Nanobody mutations against a DUF3168 domain-containing protein

A tyrosine on a helix is the lone aromatic residue in a patch of helices and loops on the target, a DUF3168 domain-containing protein from Nitrobacteraceae. The binder modelled against this patch is a nanobody of 115 residues. All structures and binding effects here come from computation, not measurement.

Target sequence: MTAFEPSLELQKAIYDRLLASADLMALVSVDAVLDANGRPELMPCVNIGEGQTVYRRFNSTSHATLHVWVQESGLTASKQIVGAIVDALRVDAQIDGVLHLEHFTCHDLGVTQTRFMRDPHGSYSHGIVTLAGIMEPN

Starting nanobody: QVQLQESGGGLVQAGGSLRLSCAVSGIISNDYNMYWYRQAPGKQRELVAIILSGGRTTYADSAKGRFTISRDNTKNTVYLQMDNLKPEDTAVYYCNAVENRKAYWGQGTQVTVSS

Modelled complex:
Amino acid sequence: MTAFEPSLELQKAIYDRLLASADLMALVSVDAVLDANGRPELMPCVNIGEGQTVYRRFNSTSHATLHVWVQESGLTASKQIVGAIVDALRVDAQIDGVLHLEHFTCHDLGVTQTRFMRDPHGSYSHGIVTLAGIMEPN
Amino acid sequence: QVQLQESGGGLVQAGGSLRLSCAVSGIISNDYNMYWYRQAPGKQRELVAIILSGGRTTYADSAKGRFTISRDNTKNTVYLQMDNLKPEDTAVYYCNAVENRKAYWGQGTQVTVSS
């Protein structure tokens, strides 16, 4: 059986959970949650950035990075959006904190880091959310 | 092509009710999420309610307890029942569908709540 790339299923699950969050969708339009690189023209936005998968003998750890861009002079709005993202990605309705995907079961999905920066050339803020989950084949 | 058509807007007195409809064509499956947004003049568009493809619903704080989103898959139509309307609910209401990571918007329907 050909192995499936776990980061693809994780990316889909992240996208679906972000779009299901009323708190996040109140802050960011649905068409501003993108699978794109770089700073987009539409702000505020959430870009699902590049990730990686670290393979072990019997499972893997998939990492994902989300980028928040907001046109603002401070960091308040990007911090609010990141907070909504962290809440949206919490696996709170699953037994034992497990997320069930098509070909994988994701354990211990969690945000590992948030970071915030101002754009040096303008009035933009940039939030970065990194997260990881253990991907066990079904 | 995917098309969304809102209807049911109009003028209503404060405390009254309206039911908005969003007819969806061009999507073959029921595997899409639906959203109601609204935008008052001079304000940013804001979320009102979400109904997921599986039927789960979520509401913005401003809508909780007063508005109900529902869907009828046999008519491919999503509804927003709005009760106990207030003047601050006056806005253009837009429906939006998301399928395969693509968002589609209707043209909007005007809701005006007089005091």

Numbering is sequential along each chain and follows no antibody scheme. At the start, the nanobody's CDR3 meets that tyrosine, target Y15, through R101, while V98 lies on target L19 and V30. Y35 in CDR1 and Y37 in the framework hydrogen-bond to the target's backbone, and binder L47 and I50 cover target A22 and M25. Each round mutates the reference, the best design so far, and is judged against it.

Let's talk about Y35I, in CDR1. It is predicted to hurt binding. The tyrosine hydrogen-bonds to the backbone of target L19 and rests against target M25 and V30, whereas the isoleucine variant cannot be placed reliably on the target. Isoleucine is shorter and has no hydroxyl, so losing that bond is a likely cause.

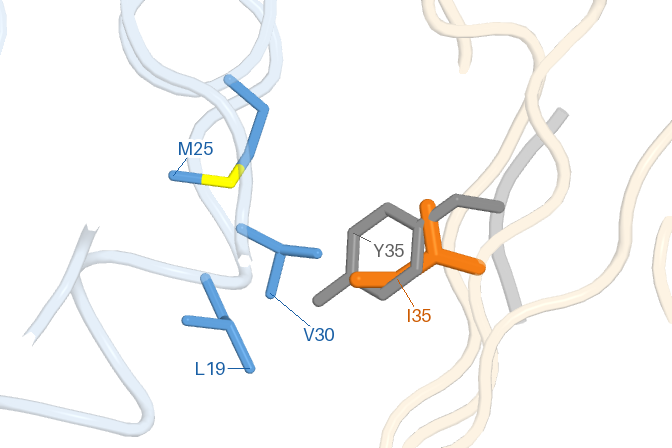
Y35I beside target L19, M25 and V30, with the old side chain in gray, the new one in orange and target residues in blue. Throughout, dashed lines are the polar contacts of just the one model drawn; some don't hold up in repeat predictions, and the text doesn't count them.

The predicted effect of I50V, in CDR2, is negative. Isoleucine sits against target A22 and M25, and with valine the binding geometry becomes uncertain. Valine is only one carbon smaller, which suggests that this nonpolar contact needs the full side chain.

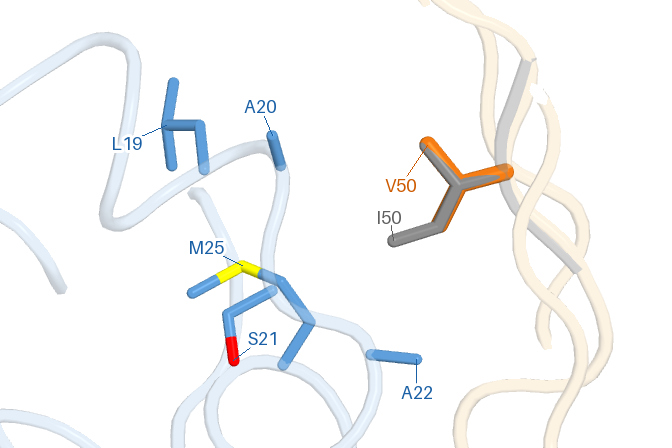
I50V, laid onto the reference's pose, near target A20, A22 and M25.

What N33S does, basically, is reduce predicted binding. This CDR1 asparagine only grazes target L19, and the serine variant settles into no dependable arrangement. So faint a contact does little to explain the loss, and the starting design remains the reference.

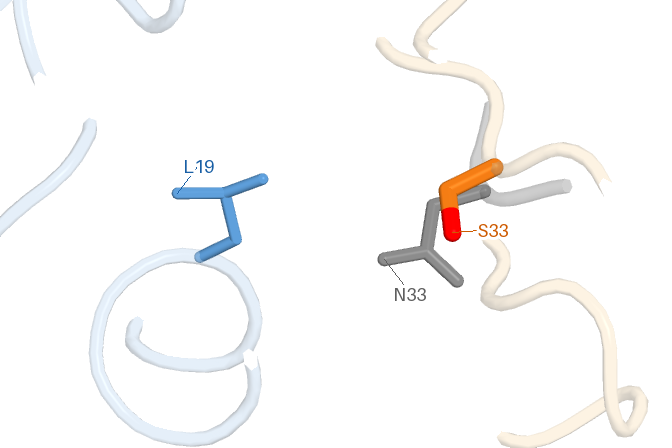
N33S next to target L19.

Let's talk about R101Y, in CDR3. It is expected to help binding. Arginine lies against target Y15 and forms a salt bridge with target D35, while tyrosine keeps the Y15 contact and gives up the bridge. One aromatic ring may fit the other well enough to outweigh the lost charge pair. R101Y joins the reference.

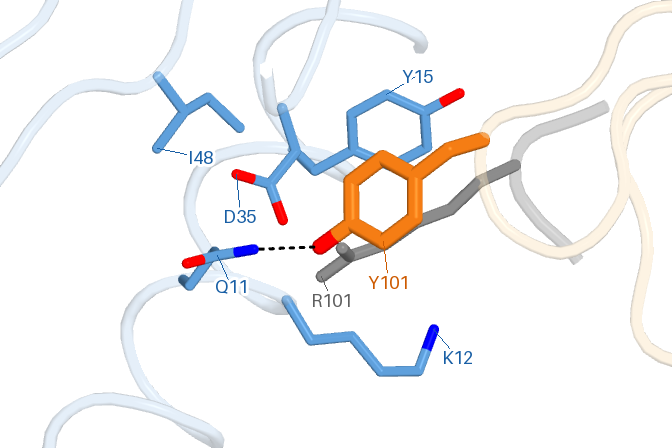
R101Y among target Q11, K12, Y15 and D35.

The computed effect of N96V, at the base of CDR3, is positive. Both side chains merely brush target V30, and binder W105 loses its packing against that residue, so the contacts do not account for the gain. Valine's preference for strands might steady the base of the loop. N96V is carried forward.

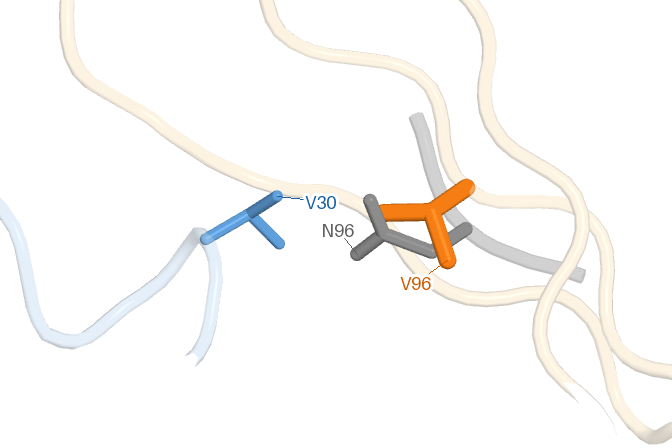
N96V near target V30.

What N33E does is weaken modelled binding. In this reference the asparagine has no lasting contact with the target, whereas glutamate brings a negative charge close to target D16. Repulsion between the carboxylates is the probable cost, and the mutation is dropped.

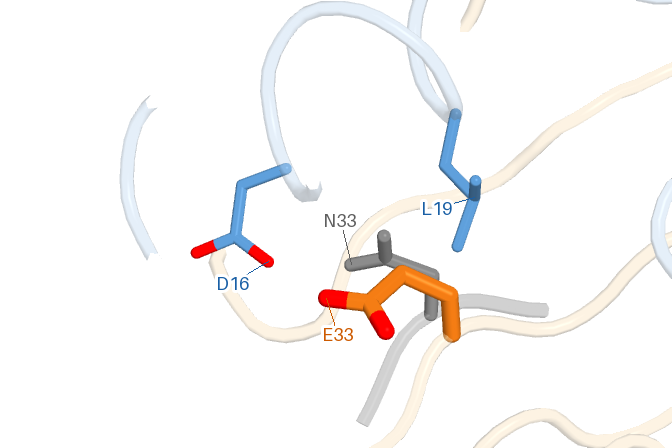
N33E with target D16 and L19.

Consider Y101K. It leaves predicted binding about the same. The tyrosine, here against target Q11 and Y15, gives way to a lysine that touches Y15 and restores the salt bridge to target D35, while binder V98 loses contact with Y15. These changes may cancel, though the contacts do not say why lysine matches tyrosine when arginine falls short. The reference keeps Y101.

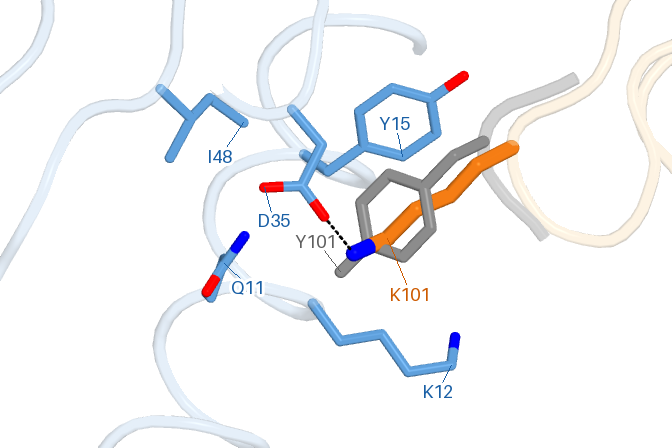
Y101K among target Q11, Y15 and D35.

The effect of I50T on computed binding is strongly negative. Isoleucine's packing against target A22 and M25 disappears, leaving threonine with a glancing touch on target A20. Threonine is about the size of valine but polar, so this round and I50V together suggest that the position needs both bulk and hydrophobicity.

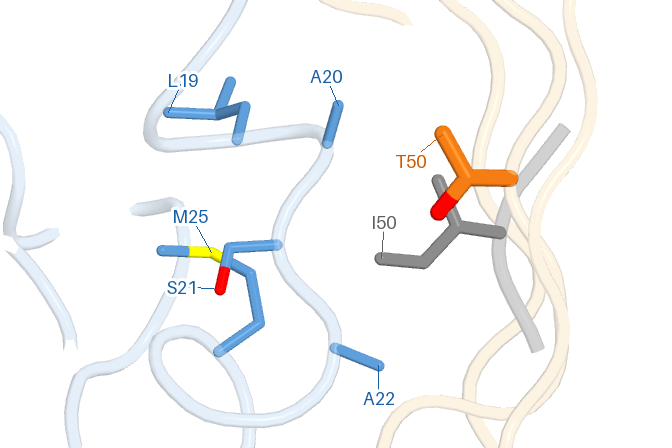
I50T near target A20, A22 and M25.

What N33F does, basically, is boost predicted binding. Where asparagine makes no consistent contact, phenylalanine lies against target D16 and L19. A large neutral ring can plausibly cover surface that asparagine and serine are too short for, without glutamate's charge. N33F enters the reference alongside N96V and R101Y.

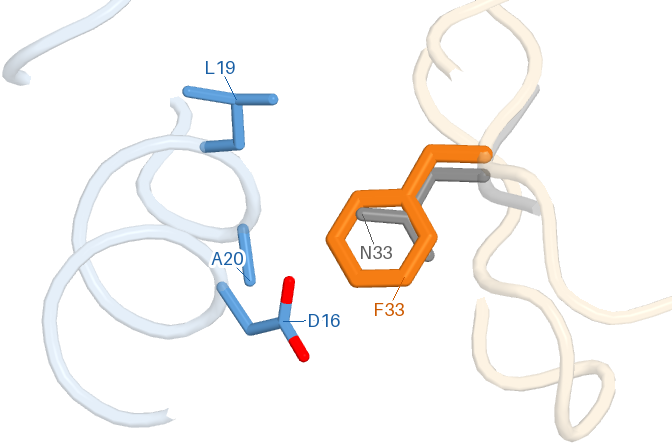
N33F beside target D16, L19 and A20.

Let's talk about A103N, in CDR3. It makes little difference to modelled binding. Alanine rests on target D31, while asparagine hydrogen-bonds to that residue and to the backbone of target V30, and binder Y35 picks up contact with target M25. The new bonds may only repay the cost of taking water away from these polar groups. The reference keeps alanine.

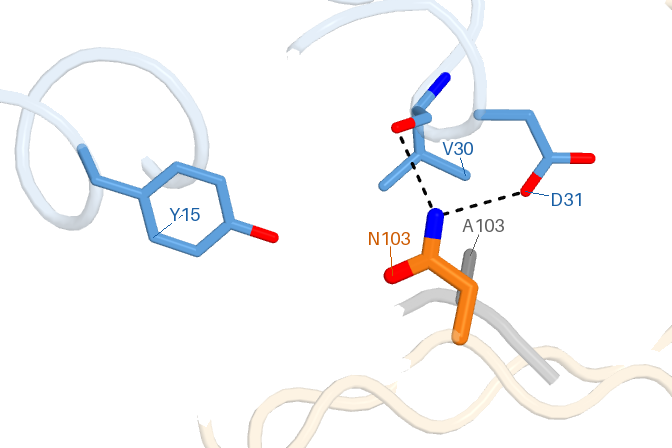
A103N with target Y15, V30 and D31.

The predicted effect of L52Y, in CDR2, is sharply negative. Tyrosine keeps leucine's contact with target A20 and adds a hydrogen bond to its backbone, and binder Y35 gains contact with target M25. The binder's own D31 also forms a salt bridge with target K12 but comes close to the like-charged target D16. That repulsion may contribute, although the contacts, mostly gains, do not explain so large a loss.

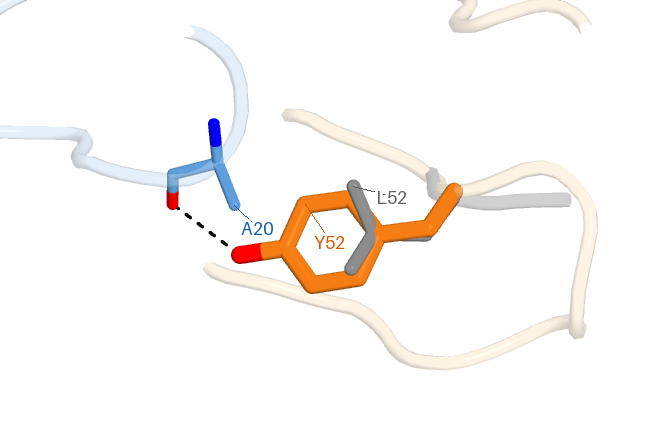
L52Y next to target A20.

What Y101H does is lower expected binding. In the current reference, the tyrosine lies against target Y15 and hydrogen-bonds to target Q11 and the backbone of target K12. Histidine stays on Y15 and makes a backbone hydrogen bond with it, but loses the bonds to Q11 and K12, probably because the smaller ring cannot reach.

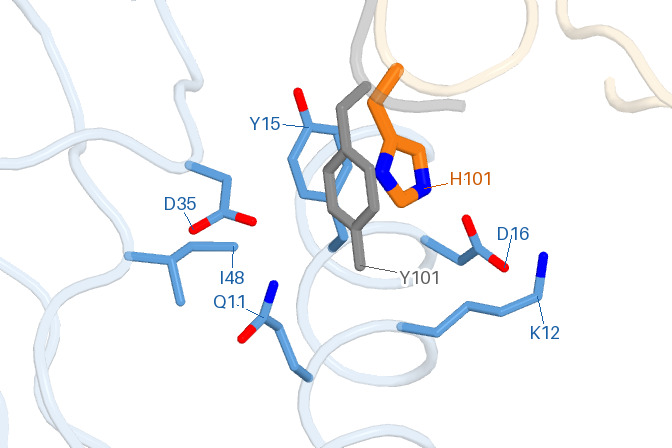
Y101H among target Q11, K12, Y15 and D16.

Take Y101F. It is predicted to hurt binding. Phenylalanine sits against target Q11, K12 and Y15 but makes none of tyrosine's hydrogen bonds. The side chains differ only by a hydroxyl, so this is good evidence that the polar tip matters and that an aromatic ring alone is not enough.

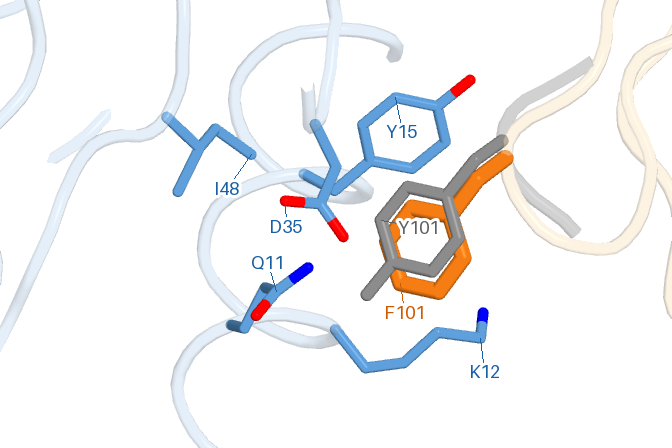
Y101F beside target Q11, K12 and Y15.

The effect of Y101L on modelled binding is negative. Leucine touches target Y15 and L34, without the bonds to target Q11 and K12. Its neighbors shift too: binder V98 trades target Y15 and L19 for L34, and target V30 loses binder Y35 while gaining binder W105. A short nonpolar side chain seems unable to hold the loop in the same place, and Y101 stays.

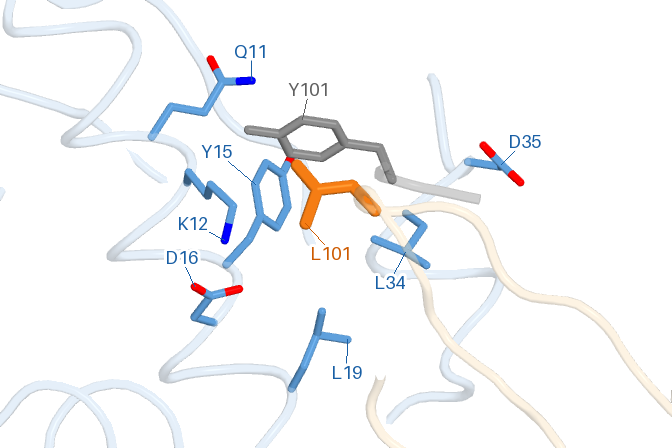
Y101L with target Q11, K12, Y15, L19 and L34.

What Y35W does, basically, is cut predicted binding severely. Tryptophan lies against target L19 and V30 but lacks tyrosine's bond to the L19 backbone. Binder Y37 also loses its bond to the backbone of target V30, and binder I50 comes off target M25, although binder D31 gains a salt bridge with target K12. Taken with Y35I, this suggests a spot that needs tyrosine's particular shape and hydroxyl.

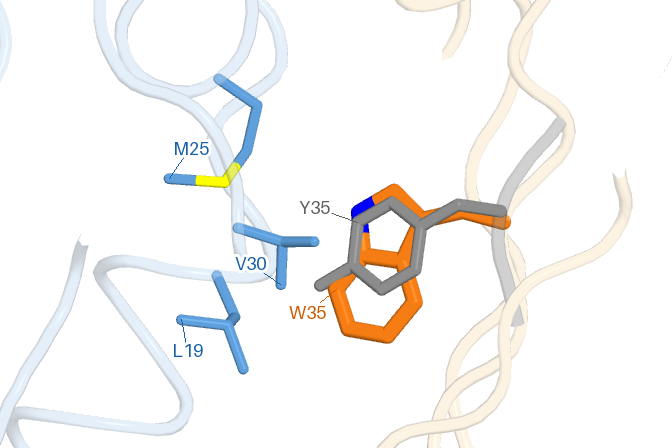
Y35W beside target L19, M25 and V30.

Let's talk about M34A+T58R. The pair is predicted to help binding. Position 34, in CDR1, has no stable target contact as either methionine or alanine. In CDR2, T58 rests against target A22, whereas arginine only skims target A20 and A22. These contacts do not explain the gain, and neither mutation is tested alone, so neither can take the credit. Both are kept.

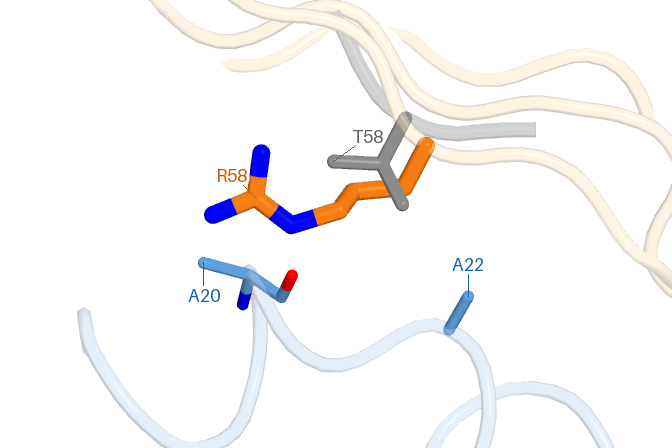
T58R near target A20 and A22.

The best design overall is N33F+M34A+T58R+N96V+R101Y. It is predicted to bind far better than the starting nanobody, and its interface is modelled with confidence.

Final nanobody: QVQLQESGGGLVQAGGSLRLSCAVSGIISNDYFAYWYRQAPGKQRELVAIILSGGRTRYADSAKGRFTISRDNTKNTVYLQMDNLKPEDTAVYYCVAVENYKAYWGQGTQVTVSS

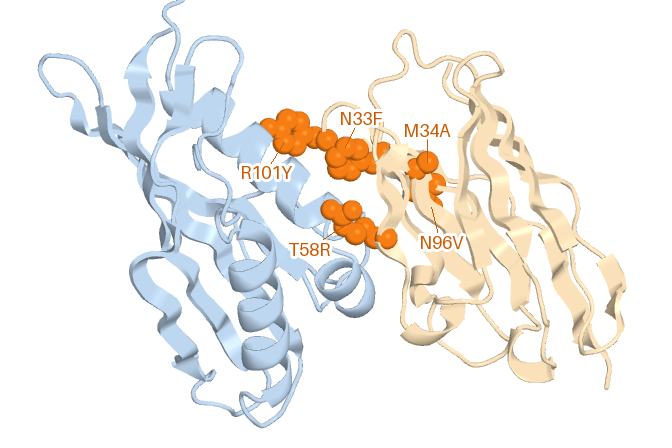
The whole final complex, with the target in pale blue, the binder in pale orange and the side chains that differ from the start as orange spheres.

The predictions favor a binder that covers this target's nonpolar side chains while anchoring tyrosines to its backbone. Binder Y35 bonds to the backbone of target L19, and neither isoleucine nor tryptophan can stand in for it. Binder Y101 lies along target Q11, K12 and Y15 and bonds to the K12 backbone. Lysine is a comparable alternative there, while arginine, histidine, phenylalanine and leucine fare worse. The framework also carries the interface, though no round tests these contacts: binder Y37 bonds to the backbone of target M25 and V30, binder L47 covers target A22, M25 and A26, and binder W105 bonds to target D31.

Around those anchors, the predictions favor a large neutral ring at binder position 33 over target D16, L19 and A20, isoleucine at 50 against target A22 and M25, and leucine at 52 on target A20. Binder V98, also unmutated, spans target Y15 and L19, and binder position 103 accepts alanine or asparagine. Valine at 96 and the pairing of A34 with R58 are favored in the binder for reasons the contacts leave open. The changes to avoid are serine or a negative charge at 33, a smaller or polar side chain at 50, and a bulkier aromatic at 35 or 52. Extra hydrogen bonds alone are no promise of better predicted binding.